The target was 3-oxoacyl-ACP synthase from Enterobacteriaceae.

Target sequence: MADAGSVIPSEPSVRRQPRPAFSVPYAAPESKTQCGLVAICEALLGIDGLGIDDNFFEAGGHSLMLGMLLAQVQERFAVTLSFFDVMEDASVRALAQLVEQEQQDDGGAALAVLVNDMINE

Starting minibinder sequence: GPKDYLINFEERKEFFARLRELRASAPKSERAEHMIDFAERLYRDFDENADHFLDNGLSEEEVRDVVEFFLGQVEASLDFLRAALERLKREEAA

This is the structural model for those sequences.
Amino acid sequence: MADAGSVIPSEPSVRRQPRPAFSVPYAAPESKTQCGLVAICEALLGIDGLGIDDNFFEAGGHSLMLGMLLAQVQERFAVTLSFFDVMEDASVRALAQLVEQEQQDDGGAALAVLVNDMINE
Amino acid sequence: GPKDYLINFEERKEFFARLRELRASAPKSERAEHMIDFAERLYRDFDENADHFLDNGLSEEEVRDVVEFFLGQVEASLDFLRAALERLKREEAA
Repeated sequence: MADAGSVIPSEPSVRRQPRPAFSVPYAAPESKTQCGLVAICEALLGIDGLGIDDNFFEAGGHSLMLGMLLAQVQERFAVTLSFFDVMEDASVRALAQLVEQEQQDDGGAALAVLVNDMINE
Repeated sequence: GPKDYLINFEERKEFFARLRELRASAPKSERAEHMIDFAERLYRDFDENADHFLDNGLSEEEVRDVVEFFLGQVEASLDFLRAALERLKREEAA
């Protein structure tokens, strides 16, 4: 039986930092999708209290974390988002809209459409 | 350190700023080339530096799965962009 006297977790955990001063006010998650995405992003970024309008890259996100983000979105929501989707609008609010949209659409051509839109805009 | 070769907030801003400038002043093929250059850099940066995830407690199997997943997506984007570039160059030459 495990010793109840240990105060140190057996698995190292990222010590989470409070929400930094971002360029936008805090907005709390309102949907289950937004809550799930906040949890994913907080774990990757090492932040507590991430708002849904906060920018993933402003919060310290970068390309390696972007790969983890997209993989976890696929795992938890069964949705394949493109890295271009996150590049265009890196907020949980925007990602949640895309996740919910893709869950309705069966999603297979979304990457090609997004890339064409960037070229043609 | 890792920040020196990773795509970050300022580089994201620069990518879109340049894309907008090319939209205003250049053929669509140059926008496609800009997107290709960015995706190729993203591919290299991710592939060459994925071992940093091992330093953050991921298993080798978890890293491999993330790398294969993400790089496969980037390759699909590159395949599409390269085909689009060839089409755009033909249209612009006519």

All structures and binding outcomes described here were computed predictions, not experimental measurements.

## Trial 1: L6S

Leu6, in the binder's N-terminal loop, lay against target His62 and Leu64. L6S was predicted to weaken binding. Serine only grazed target Ser63 and Leu64, and binder Ile7 lost its backbone-to-backbone hydrogen bond with Ser63, suggesting that leucine helped seat the loop.

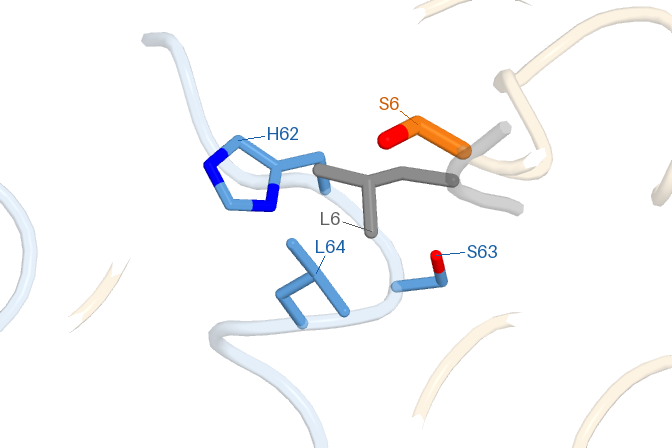
L6S near target His62, Ser63 and Leu64, with the old side chain gray, the new one orange and target residues blue. Each close-up shows one of several predicted models, with close polar atoms joined by dashes; only those that persist from model to model count as bonds in the text.

## Trial 2: K28L

In binder helix 2, Lys28 touched target Ile119 and hydrogen-bonded to Asn120. K28L scored below the running best, still the starting design. Leucine retained Ile119 but no longer engaged Asn120, a loss that may have mattered in this background.

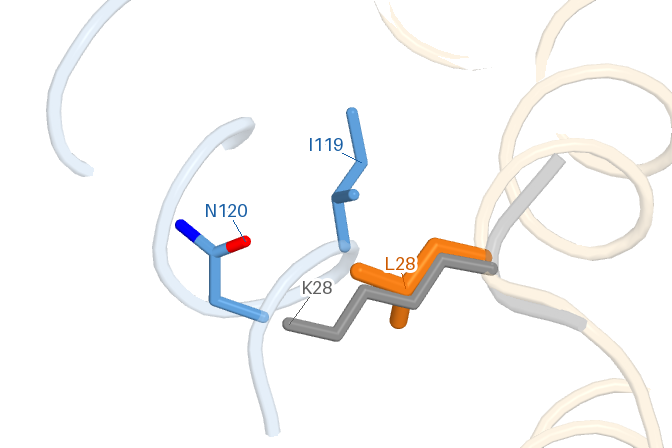
K28L beside target Ile119 and Asn120.

## Trial 3: L88P

L88P replaced a helix 3 leucine that rested on target Ile119. The substitution was predicted to be severely damaging. The binder could not be placed reliably, perhaps because proline, lacking a backbone amide hydrogen, disrupted the helix.

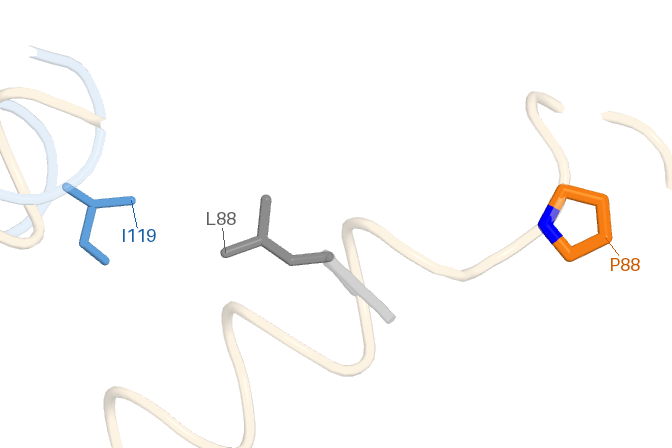
L88P laid onto the earlier pose, near target Ile119.

## Trial 4: F15V+A50L

Binder Phe15, in helix 1, contacted target Phe84, while Ala50, in helix 2, brushed target Leu64. F15V+A50L was expected to reduce affinity greatly. Neither new residue held a consistent contact, the binder shifted, and its Ile7 lost the hydrogen bonds to target Ser63. Lost aromatic packing, crowding at position 50, or both could have been responsible.

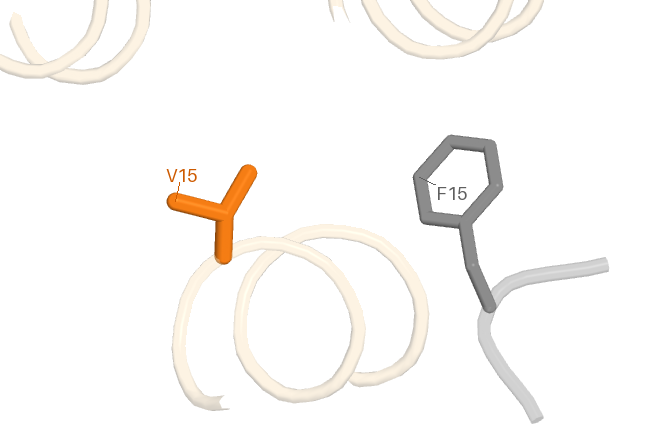
F15V with the old binder laid onto the new pose and no target residue close enough to draw.

## Trial 5: F53L

Phe53, in binder helix 2, sat against target Leu64 and Met68. With F53L, predicted binding improved, and the variant became the running best. Leucine kept both partners, while binder Phe15 reached target Met118 and binder Phe69 reached target Thr80. A smaller hydrophobic residue may have let the helices settle more closely.

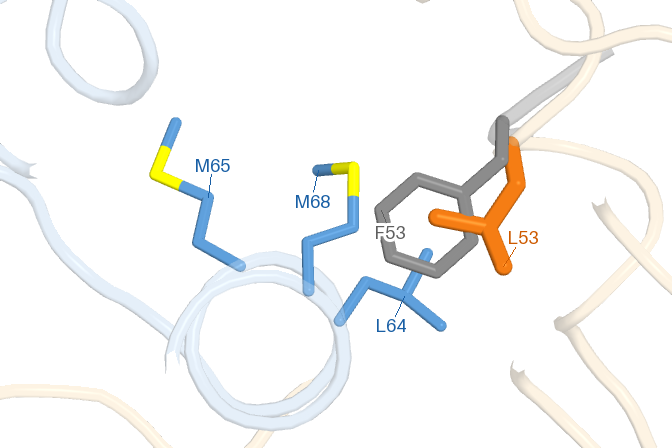
F53L among target Leu64, Met65 and Met68.

## Trial 6: K3T

K3T altered a lysine in the binder's N-terminal loop that touched target His62. Predicted binding was essentially unchanged, and the substitution was not retained. Threonine also touched His62, so the positive charge appeared dispensable.

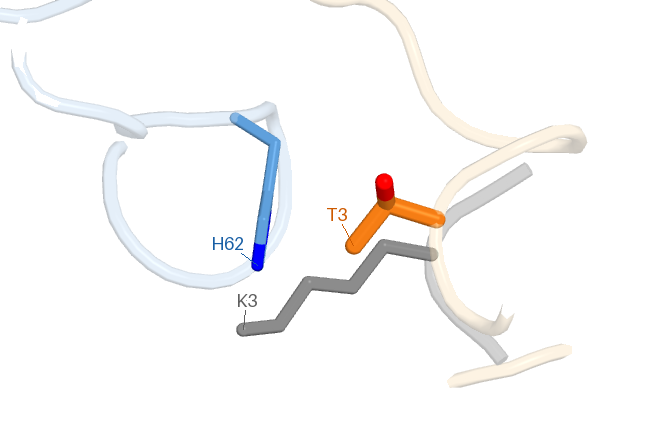
K3T next to target His62.

## Trial 7: Q73N

From helix 3, binder Gln73 hydrogen-bonded to the backbone of target Leu81 and Phe83 and contacted Ser82. Q73N was expected to enhance affinity and was carried forward with F53L. Asparagine preserved those bonds, and binder Ser77 gained a hydrogen bond to target Ser82 and packing against Phe84. The shorter amide side chain plausibly drew helix 3 nearer this segment.

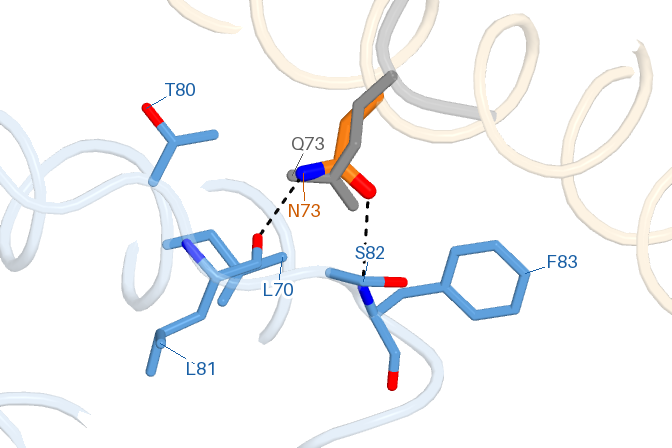
Q73N with target Leu81, Ser82, Phe83 and nearby residues.

## Trial 8: A32P

Ala32, in binder helix 2, made only glancing contact with target Ile119. A32P scored far below the running best. Proline met target Met118 in a displaced pose, where binder Arg31 gained a salt bridge to target Glu88 but the N-terminal loop lost its hydrogen bonds to target Ser63. Distortion of the helix was the likely cause.

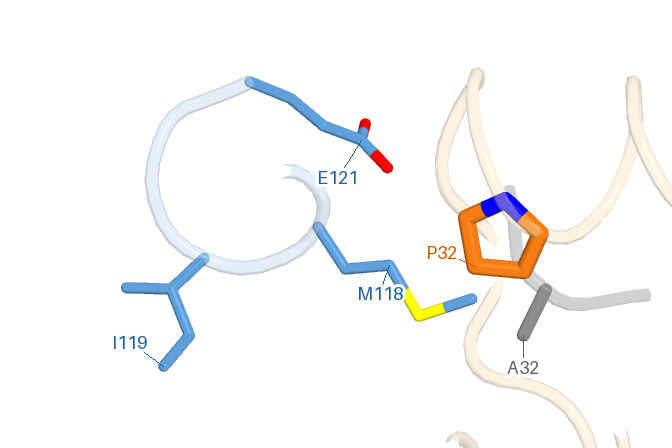
A32P near target Met118, Ile119 and Glu121.

## Trial 9: F70R+A84W

F70R+A84W changed two residues of binder helix 3: Phe70, nestled among target Leu66, Gly67, Leu70 and Phe83, and Ala84, which scarcely reached target Ile119. The pair was predicted to weaken binding sharply. No dependable pose emerged. Burying a charge in a hydrophobic patch was a plausible cause, although the bulky tryptophan could also have interfered.

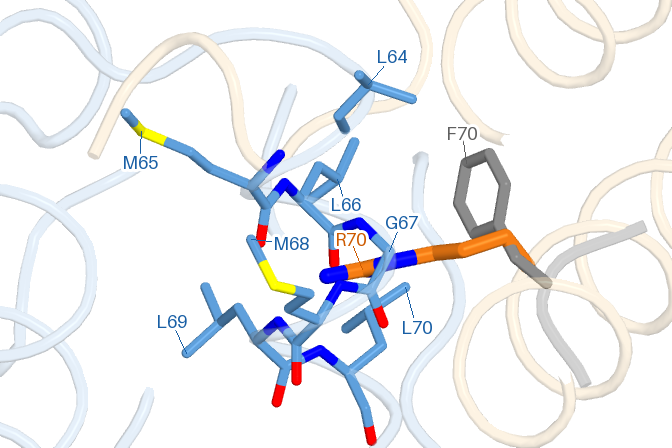
F70R laid onto the earlier pose, beside target Leu64 through Leu70.

## Trial 10: I7L

Binder Ile7 hydrogen-bonded to target Ser63 through its backbone and contacted Phe57, Ser63 and Met87. I7L was predicted to be tolerated, leaving the running best in place. Leucine gave up Phe57 and Met87 but kept the hydrogen bonds, which seemed the more important feature of this loop.

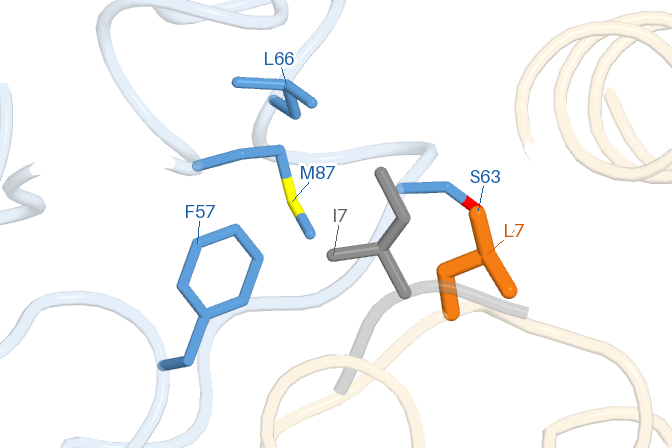
I7L with target Phe57, Ser63, Leu66 and Met87.

## Trial 11: A39I

Ala39, in binder helix 2, lightly touched target Phe83. Predicted binding was greatly reduced by A39I. Isoleucine pressed on target Phe83 and Phe84, but binder Phe70 lost contact with Phe83 and binder Ser77 lost its bond to target Ser82. The branched side chain probably crowded a site that was already well filled.

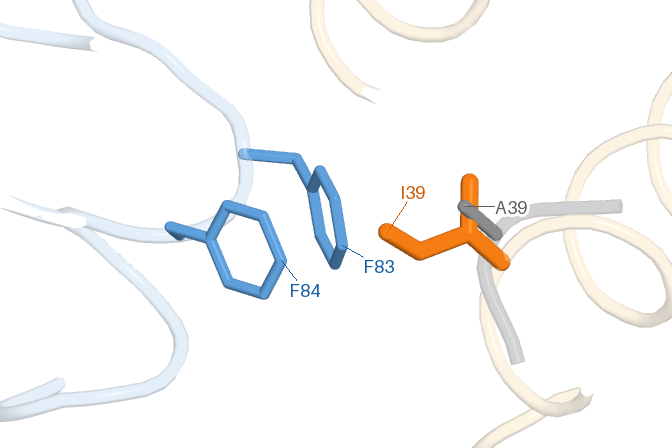
A39I against target Phe83 and Phe84.

## Trial 12: F9D+N56Y

Binder Phe9, in helix 1, lay on target Phe57 and Glu58, and binder Asn56, in helix 2, touched target Met68. F9D+N56Y was predicted to strengthen binding, and both substitutions entered the running best. Aspartate kept only Phe57, whereas tyrosine contacted target Met65 and Met68 and hydrogen-bonded to His62. Its ring and hydroxyl appeared to suit that mixed surface, but neither substitution was tested alone.

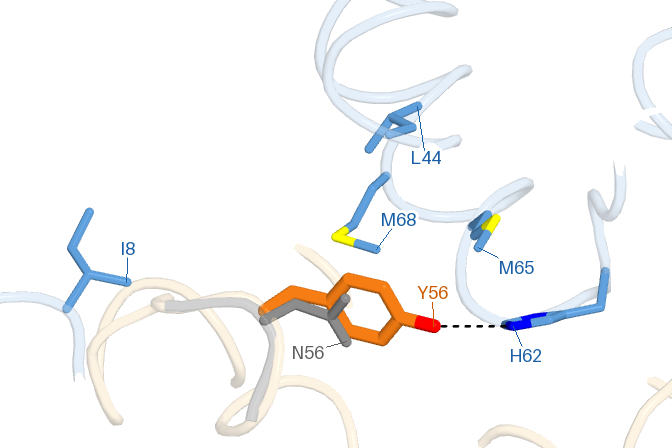
N56Y with target residues including His62, Met65 and Met68.

## Trial 13: K28L

K28L was repeated on the new running best, where binder Lys28 still touched target Ile119 and hydrogen-bonded to Asn120. This time it scored about level, and lysine stayed. Leucine now lay against both residues, and binder Arg31 gained a bond to the backbone of target Met118. These contacts may have offset the lost hydrogen bond, unlike in trial 2.

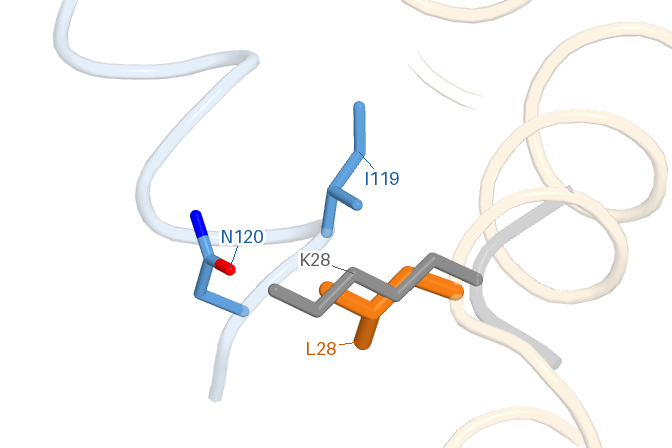
K28L in the later background, with target Ile119 and Asn120.

## Trial 14: F69V

Phe69, in binder helix 3, spanned target Leu70, Ala71 and Gln74. F69V left predicted binding about the same and was not adopted. Valine still covered Leu70 and Ala71, which perhaps sufficed. Binder Phe70 and Ser77 lost the same contacts as in trial 11, so those losses alone seemed unlikely to explain the earlier result.

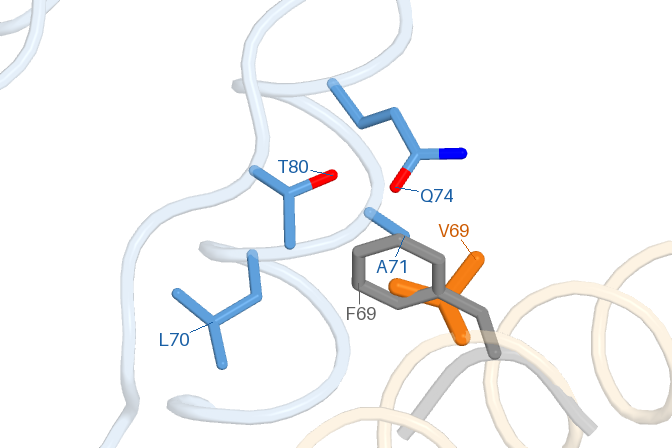
F69V near target Leu70, Ala71, Gln74 and Thr80.

## Trial 15: F69Y

F69Y added a hydroxyl to the same binder ring over target Leu70, Ala71 and Gln74. No appreciable change in affinity was expected, and phenylalanine remained. Tyrosine had the same partners, its hydroxyl apparently adding little.

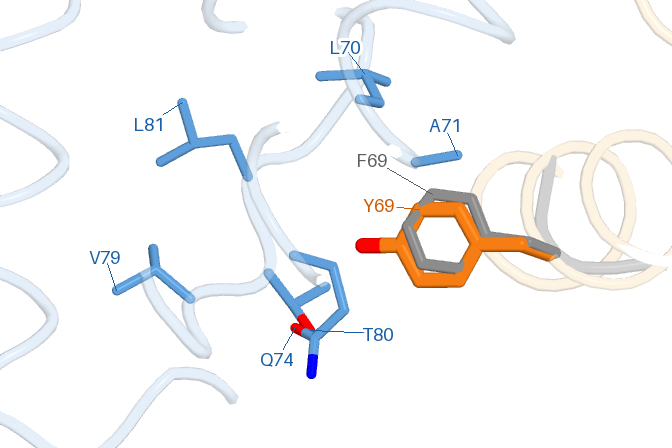
F69Y with target Leu70, Ala71, Gln74 and nearby residues.

## Trial 16: I7A

I7A shortened the binder loop residue whose backbone bonded to target Ser63. It was predicted to be highly damaging. Alanine made no lasting contact, the pose moved, and binder Leu6 left target Leu64. Although the bonds came from the backbone, a large side chain was probably needed to position it.

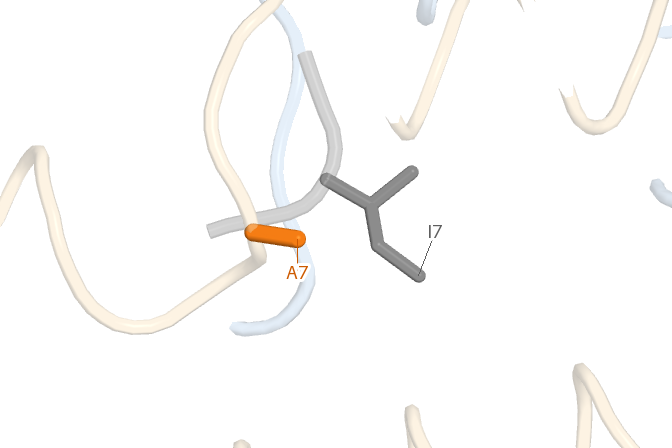
I7A with the old binder laid onto the new pose and no target residue within drawing range.

## Trial 17: I7F+K28L

I7F+K28L replaced binder Ile7, bonded to target Ser63, and binder Lys28, which engaged target Ile119 and Asn120. Predicted binding was about unchanged, and neither substitution was kept. Phenylalanine preserved the backbone bonds, and leucine behaved as in trial 13, consistent with position 7 needing hydrophobic bulk more than a particular shape.

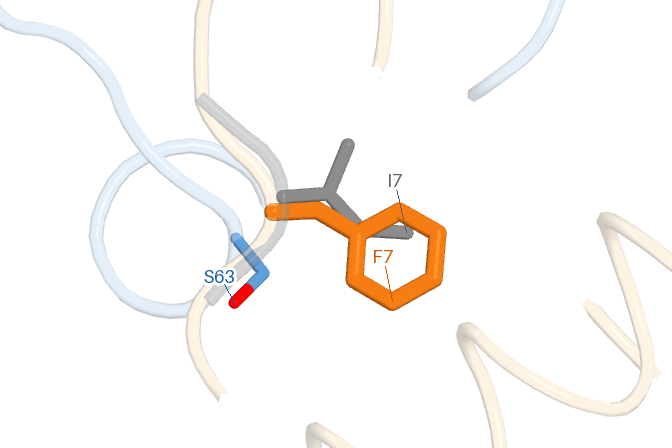
I7F beside target Ser63.

## The final design and the target's preferences

The best design overall came from trial 12 and carried F9D+F53L+N56Y+Q73N. It scored far above the starting design, and its interface was predicted with confidence.

Final sequence: GPKDYLINDEERKEFFARLRELRASAPKSERAEHMIDFAERLYRDFDENADHLLDYGLSEEEVRDVVEFFLGNVEASLDFLRAALERLKREEAA

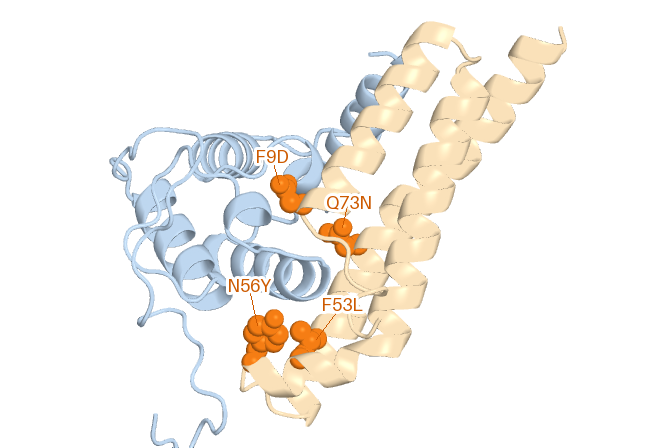
The final complex, with the target pale blue, the binder pale orange and side chains that differ from the start as orange spheres.

The predictions favored a largely hydrophobic binder face. Binder Phe46, Leu53 and Phe70 covered the target helix from Ser63 to Leu70, while binder Phe15, Phe16, Met35, Phe38 and Leu42 surrounded target Phe83, Phe84 and Met87. Binder Leu81 and Leu88 extended this face to target Val115 and Ile119. Fit appeared to matter more than size, since leucine was preferred to phenylalanine at position 53 and alanine to isoleucine at 39.

Polar interactions were favored where they met specific partners: binder Asn73 at the target backbone, binder Ser77 at target Ser82, and the N-terminal loop at target Ser63, supported by large hydrophobic residues at positions 6 and 7. Binder Asp9 and Tyr56 were favored as a pair. Positions 3 and 69 tolerated the alternatives tried, as did 28 in the later background.

The predictions disfavored proline at helical positions 32 and 88, small residues at 6 and 7, and added bulk at 39. They also disfavored both paired substitutions that removed an interface phenylalanine, at 15 or 70, while enlarging an alanine.